The target is the bacterial thiamin biosynthesis sulfur carrier protein.

Target sequence: MLTLTVNGKTRTYHNLASLSDLLQQLQFDPERVAIEYNGTIVTRDRFATTALHTGDRVEIVQFVGGG

Starting nanobody, numbered sequentially along the chain: EVQLVESGGGLVKPGGSLRLSCAASGFTVSGYLMAWFRQAPGKEREFVSAIYRPGIEDYARSVKGRFTISRDNAKNSLYLQMNSLRAEDTAVYYCAAFPGFGGSFSRGSEDYWGQGTLVTVSS

In silico complex, binder last:
């Protein structure tokens, strides 16, 4: 059980360990997001290996299609 | 009046190189997360590369080590150098701009996309 701040909202999350897990629970496509983890930009090759801990801050930017 | 215009696409043989350009107008590229996406026939648009500030770059696993993204702030342009091209790189390549990191979520919900430039890698 982890308490994270994601895009400025603090919530408790269950059954996740990595940024990849967080994206899956939030139903984000990892090929359509950019992530800043605790002020540091995380490249997508590190999503699966970036561990999360209570108190972490995550900013997620979704790449939405153009109109 | 925001525009992104891609150019430099064409036909190239496997193992070859190609350099894509994206000229931006109506906004300053240095203030945005700039990225390249591609869409092959019959497939969903997929991420290729992004350049974050300042000079932090991200690549899809399939292109890492072969493609290099860069930005020229003086020319307000984004580039993609594609080396060691393979048939699976065949796609329409899109330049995109996202209001990105360092601000509040949804700041500048105005994502911008170009019309695309075709890259064909074929024997």
């Amino acid at each position: 059980m982890l308490t994270l701040t994601v895009n400025g909202k603090t919530r408790t999350y269950h059954n996740l360990a990595s940024l990849s897990d967080l994206l899956q629970q939030l139903q984000f496509d990892p090929e359509r997001v950019a992530i800043e983890y605790n002020g540091t930009i995380v490249t997508r090759d590190r999503f699966a290996t970036t561990a999360l801990h209570t108190g972490d801050r995550v900013e997620i930017v979704q790449f939405v299609g153009g109109g | 009046e925001v525009q992104l215009v891609e150019s430099g696409g064409g036909l190239v043989k496997p193992g070859g190189s190609l350099r894509l350009s994206c000229a931006a107008s109506g906004f300053t590229v240095s203030g945005y997360l700039m990225a390249w996406f591609r869409q092959a026939p019959g497939k969903e648009r997929e991420f290729v590369s992004a350049i974050y500030r300042p000079g932090i770059e991200d690549y899809a696993r399939s292109v890492k080590g072969r493609f290099t993204i860069s930005r020229d702030n003086a020319k307000n342009s984004l580039y993609l150098q594609m080396n060691s091209l393979r048939a699976e790189d065949t796609a329409v390549y899109y330049c995109a701009a996202f209001p990105g990191f360092g601000g509040s979520f949804s700041r500048g919900s105005e994502d911008y996309w170009g019309q695309g430039t075709l890259v064909t890698v074929s024997s």

All structures and binding outcomes here are computed predictions, with no experiments behind them.

## Step 1: D111E

Consider D111E in the binder's CDR3. Predicted affinity was neither raised nor lowered relative to the parent sequence, meaning the best design so far, which stayed as it was. D111 had rested against target V64 and hydrogen-bonded to its backbone. The longer glutamate bonded to the backbone of target G65 instead, while binder R45 gained a backbone hydrogen bond with target R32, apparently an even trade.

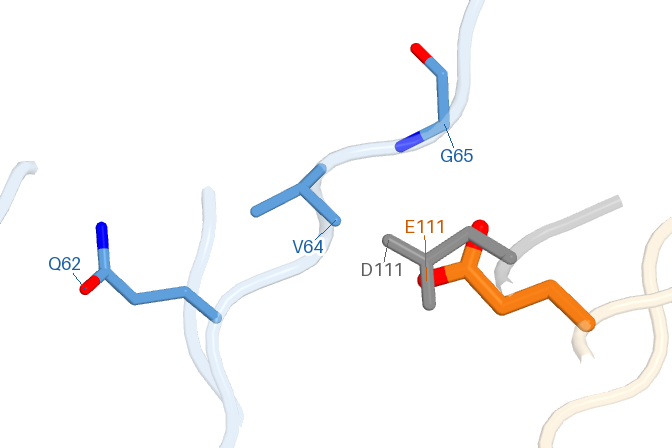
D111E, with the old side chain in gray, the new one in orange, and target Q62, V64 and G65 in blue. In every panel, a dashed line is a polar contact in that particular model; a bond that most other predictions lack is treated as absent in the text.

## Step 2: Y52W+Y59Q+F98Y

With Y52W+Y59Q+F98Y, the complex was predicted to be less stable, and the mutations were dropped. In the parent sequence, Y52 lay against target A34 and I41, Y59 grazed target R44, and F98 met target F63. The variant could not be placed reliably on the target, and no single mutation can be blamed.

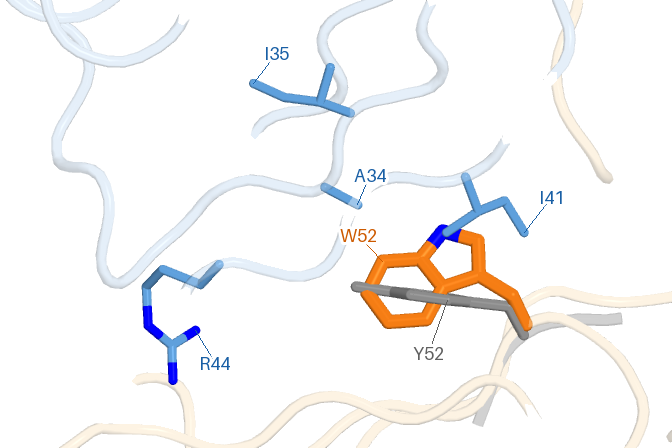
Y52W with target A34, I35, I41 and R44.

## Step 3: G103E

For predicted binding, G103E was inconsequential and was not kept. This CDR3 glycine had only brushed target E59, and the glutamate found no lasting partner, which may explain why its charge was tolerated. The backbone hydrogen bond between binder R45 and target R32 appeared again.

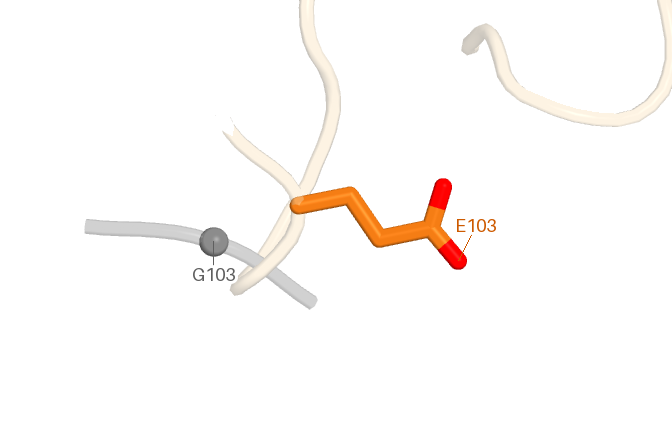
G103E, with no target residue near enough to draw.

## Step 4: D58E+F98N+S109A

The outcome of D58E+F98N+S109A was a predicted gain in binding, and this became the parent sequence. In CDR2, E58 preserved the aspartate's contacts: packing with target T43 and R44, a salt bridge to R44 and a hydrogen bond to its backbone. It also stayed near the like-charged target D45. In CDR3, N98 touched target V61 as well as F63, while position 109 made no steady contact in either form.

Binder F37 gained contact with target R32, but binder F47 lost target F63, and binder K64 lost its salt bridge to target D45. Binder R45 and E46 also approached like charges, target R32 and E31. The added contact at N98 may have helped, though the credit belongs to the three mutations together.

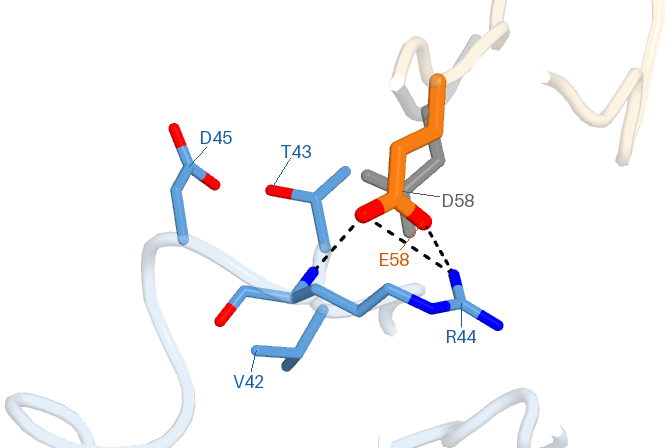
D58E with target V42, T43, R44 and D45.

## Step 5: F101K

Within the binder, F101K decreased predicted affinity and was discarded. The CDR3 phenylalanine had covered target A34, I35, E36, I41, E59 and V61, a patch made mostly of strand residues. Lysine held none of these steadily, and binder Y52 lost a hydrogen bond to target R44 while binder R53 left target I41. A flexible, charged chain was probably a poor substitute for a broad ring on this partly hydrophobic surface.

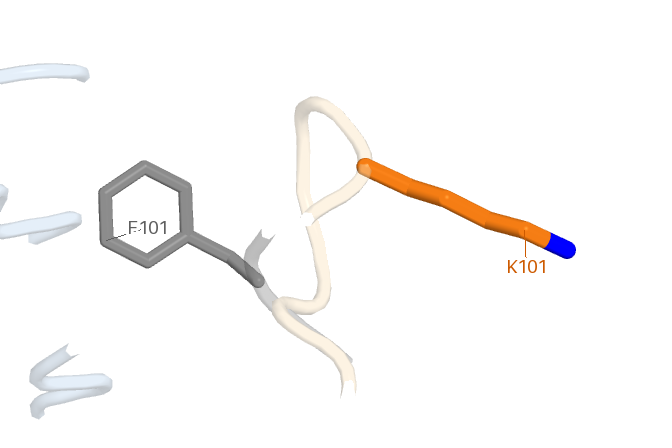
F101K, with the old binder laid onto the new pose and no target residue near enough to draw.

## Step 6: R107H

Consider R107H, also in CDR3: modelled affinity neither rose nor fell, so the parent sequence stood. Arginine had skimmed target N7, and histidine skimmed target Q62 and V64, exchanging one marginal contact for others.

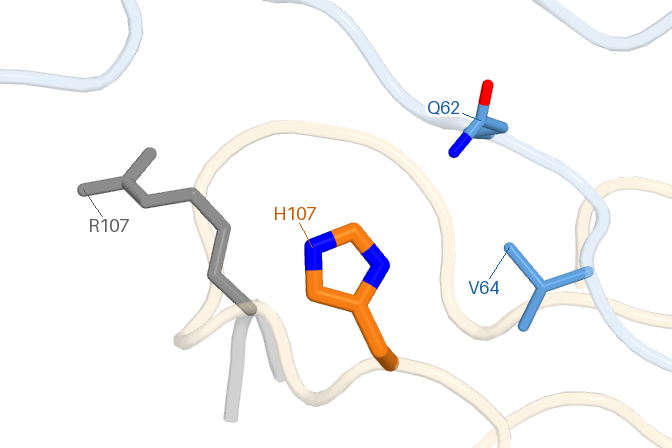
R107H with target Q62 and V64, the old binder laid onto the new pose.

## Step 7: R107G

With R107G, the complex was expected to be as stable as before, and arginine was retained. Removing the side chain erased its faint contact with target N7. Together with the histidine result, this suggested that position 107 contributed little.

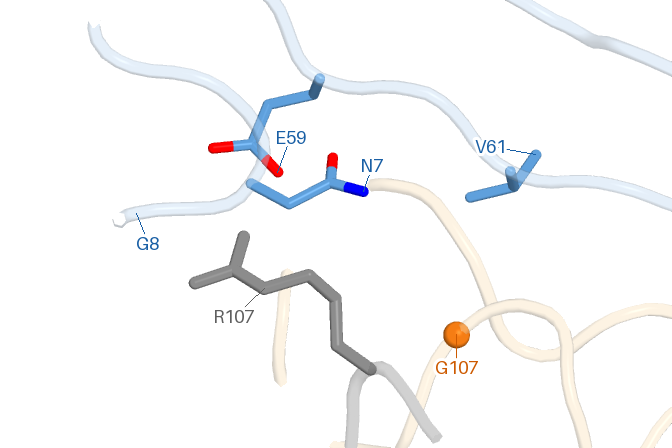
R107G with target N7, G8, E59 and V61.

## Step 8: E57P+E58D+A109S

For predicted binding, E57P+E58D+A109S was harmful and was set aside. D58 kept the packing on target T43 and R44 and both polar links to R44. P57 and S109, at previously unengaged positions, grazed target T43 and V64 respectively. Binder F37 left target R32, although binder P54 reached target I41, binder K64 regained its bridge to target D45, and several like-charge pairings disappeared.

These contacts do not readily explain the loss. Proline may have constrained CDR2, but its effect cannot be separated from the two reversions.

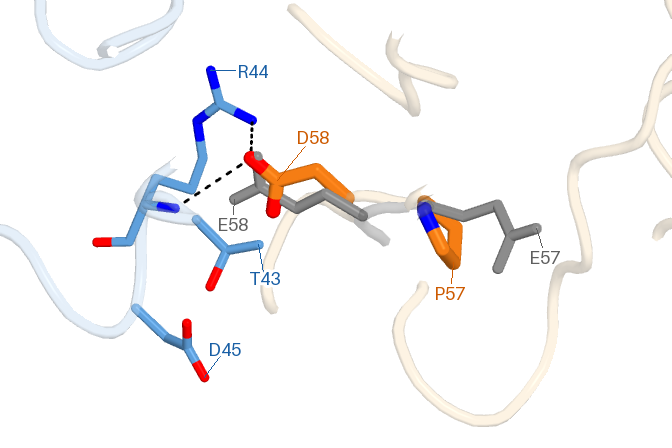
E58D and E57P with target T43, R44 and D45.

## Step 9: L33I

The outcome of L33I was a gain in computed binding, and it was carried forward. In CDR1, leucine had made only glancing contact with target A34, V61 and F63, whereas isoleucine settled against F63. The two are equally large and both hydrophobic, so the benefit probably came from shape: isoleucine branches closer to the backbone.

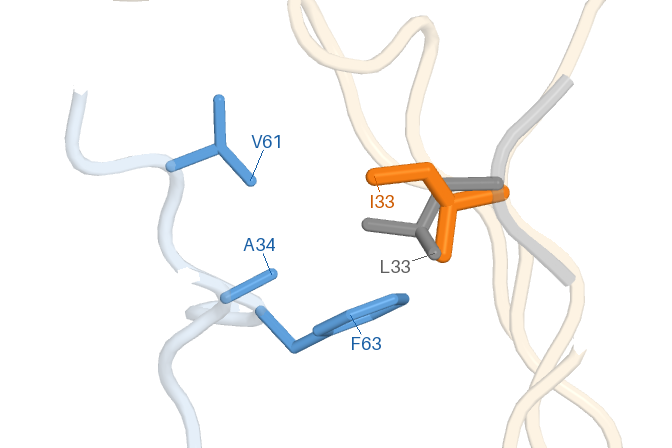
L33I with target A34, V61 and F63.

## Step 10: I56V

Within CDR2, I56V did not alter predicted affinity and was not adopted. Both side chains leaned on target I41, suggesting that isoleucine's extra carbon was dispensable.

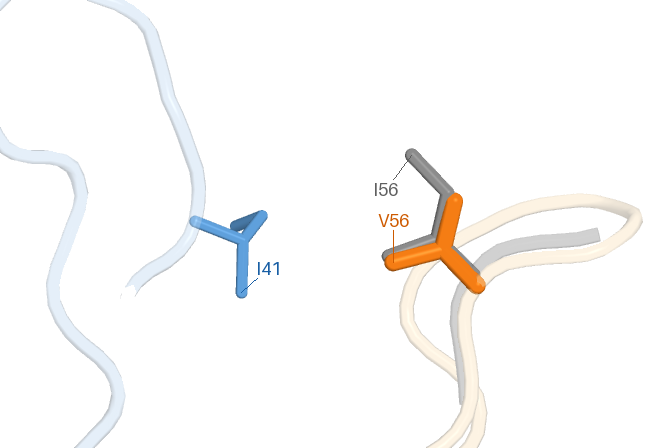
I56V with target I41.

## Step 11: G100V

Consider G100V, which lowered predicted affinity and was dropped. Glycine had lightly touched target V61. Valine made no steady contact, although binder D111 gained packing with target V64. Losing so faint a contact explains little, but glycine may have allowed a CDR3 conformation beside F101 that valine disfavored.

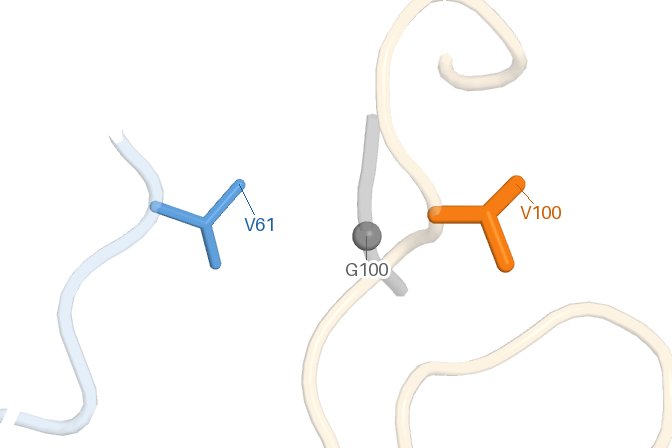
G100V with target V61.

## Step 12: A97V

Once the binder acquired A97V, the modelled complex was less stable, so alanine stayed. Either residue only grazed target F63. Elsewhere, binder D111 gained contact with target V64, and binder E46 moved away from the like-charged target E31. Neither change accounts for the result, and the added bulk may instead have disturbed the base of CDR3.

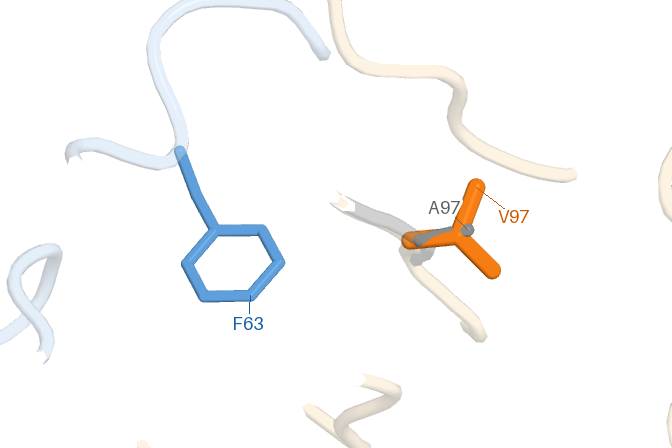
A97V with target F63.

## Step 13: I33L+N98F+S104G

For predicted binding, I33L+N98F+S104G was very harmful and was rejected. In the parent sequence, I33 and N98 both met target F63, and N98 also touched target V61 and hydrogen-bonded to the backbone of target Q62. S104 had no steady partner. The variant yielded no trustworthy binding arrangement. Undoing two earlier mutations plausibly contributed, but the starting design had docked with L33 and F98, so added flexibility from G104 may also have mattered.

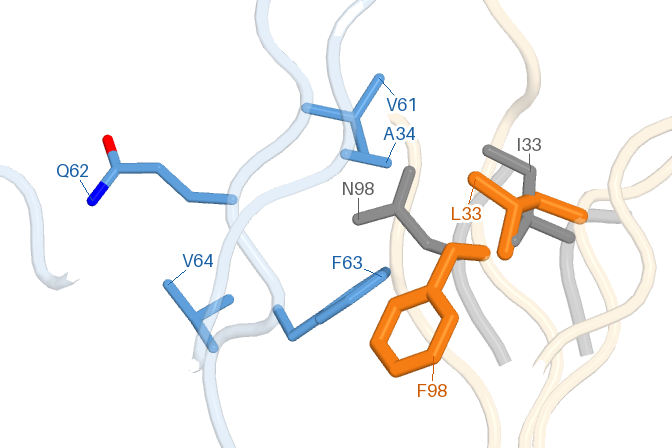
N98F and I33L with target A34, V61, Q62, F63 and V64.

## Step 14: A35R

The outcome of A35R was a large predicted loss of binding, leaving the parent sequence unchanged. The small CDR1 alanine had sat against target F63, and with arginine the binder had no dependable placement. A long, charged side chain probably crowded the space that this target ring occupied.

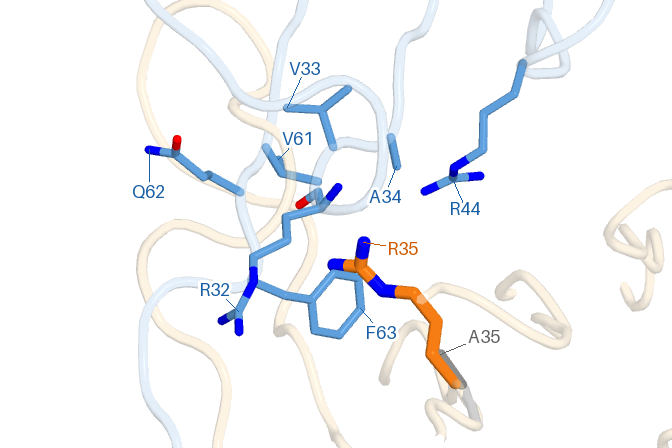
A35R with target R32, V33, A34, R44, V61, Q62 and F63, the variant laid onto the earlier design's pose.

## Step 15: D111N

Within the binder, D111N increased predicted affinity and joined the parent sequence. By now, D111 touched target F63 and hydrogen-bonded to the backbones of target V64 and G65. Asparagine gave up the G65 bond, kept the other contacts and added packing on V64, while binder W113 gained a hydrogen bond to that valine's backbone.

Glutamate had preserved the charge without benefit in step 1, albeit in an earlier parent sequence. A neutral amide may be easier to bury beside these hydrophobic residues while still bonding to the backbone.

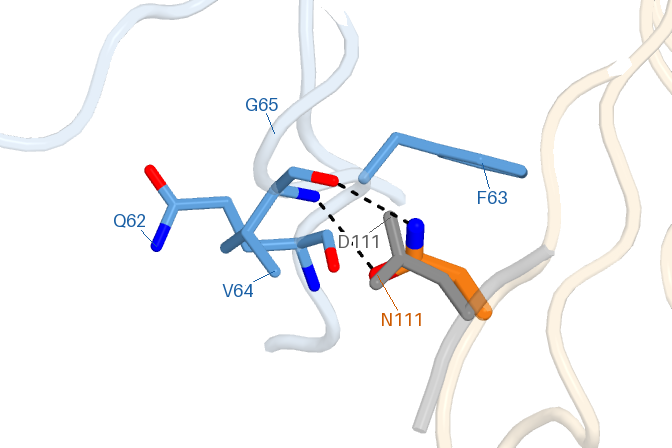
D111N with target Q62, F63, V64 and G65.

## Step 16: E58W

Consider E58W: predicted affinity fell sharply, and glutamate was kept. Tryptophan gave up the contacts with target T43 and R44, including the salt bridge and hydrogen bond, and lay on target A34 and F63 in a shifted pose. Binder A35 lost target F63, and binder F37 moved from target R32 to V64 and G65. The new hydrophobic contacts apparently could not replace an acidic anchor.

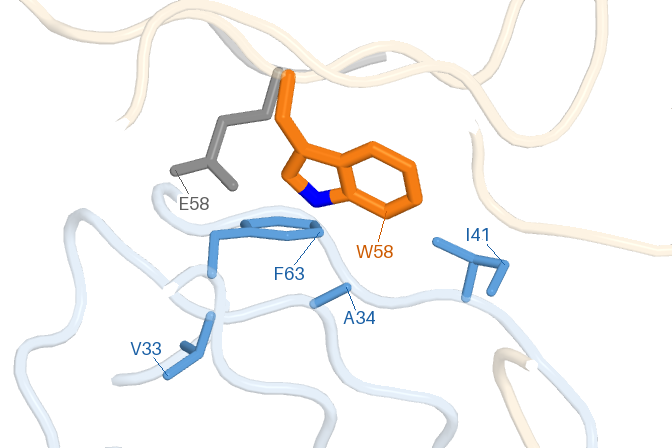
E58W with target V33, A34, I41 and F63, the old binder laid onto the new pose.

## Step 17: Y52H

With Y52H, the complex was predicted to be less stable, and tyrosine stayed. Histidine kept contact with target I41 but lost target A34 and the hydrogen bond to target R44. Although binder P54 gained contact with I41, binder R53 lost both I41 and its salt bridge to target E36, and binder E58 no longer packed against R44. The smaller ring probably could not span the same patch, unsettling its CDR2 neighbors.

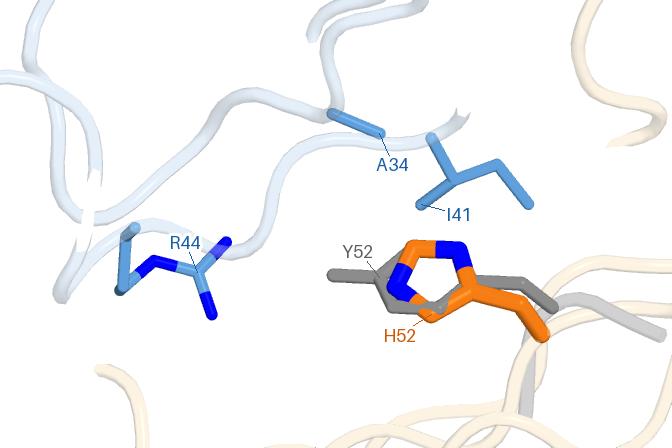
Y52H with target A34, I41 and R44.

## The resulting design

The best design carried L33I+D58E+F98N+S109A+D111N, from steps 4, 9 and 15. Its predicted binding was far better than that of the starting nanobody, with moderate confidence in the modelled interface.

Final sequence: EVQLVESGGGLVKPGGSLRLSCAASGFTVSGYIMAWFRQAPGKEREFVSAIYRPGIEEYARSVKGRFTISRDNAKNSLYLQMNSLRAEDTAVYYCAANPGFGGSFSRGAENYWGQGTLVTVSS

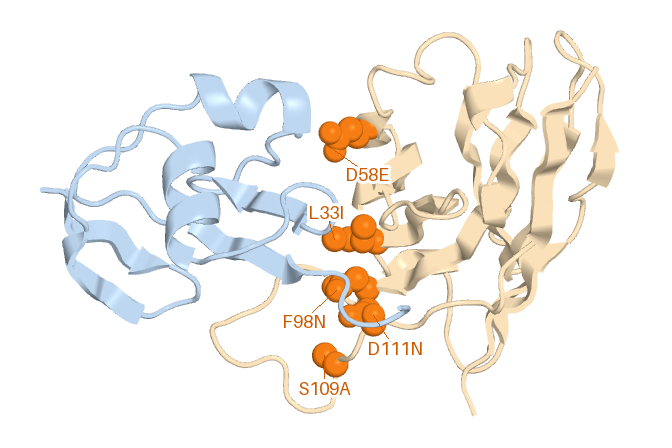
The whole final complex, with the target in pale blue, the binder in pale orange, and side chains that differ from the start as orange spheres.

## What this target wants

The predictions favor a close hydrophobic fit around target F63, supplied by binder I33, a small A35, A96, and framework F37 and W113. Beside it, they favor neutral side chains that hydrogen-bond to the target backbone: N111 at target V64 and, less certainly because it was never tested alone, N98 at target Q62.

On the patch around target A34 and I41, they favor the aromatic rings of binder F101 and Y52, with the tyrosine also bonding to target R44. That arginine is best met by an acid at binder position 58, glutamate in the best design.

The predictions argue against long, charged residues at binder positions 35 and 101, tryptophan at 58, histidine at 52, and valine in place of the small residues at 97 and 100. Positions 56, 103 and 107 tolerated the mutations tried but offered no predicted gain.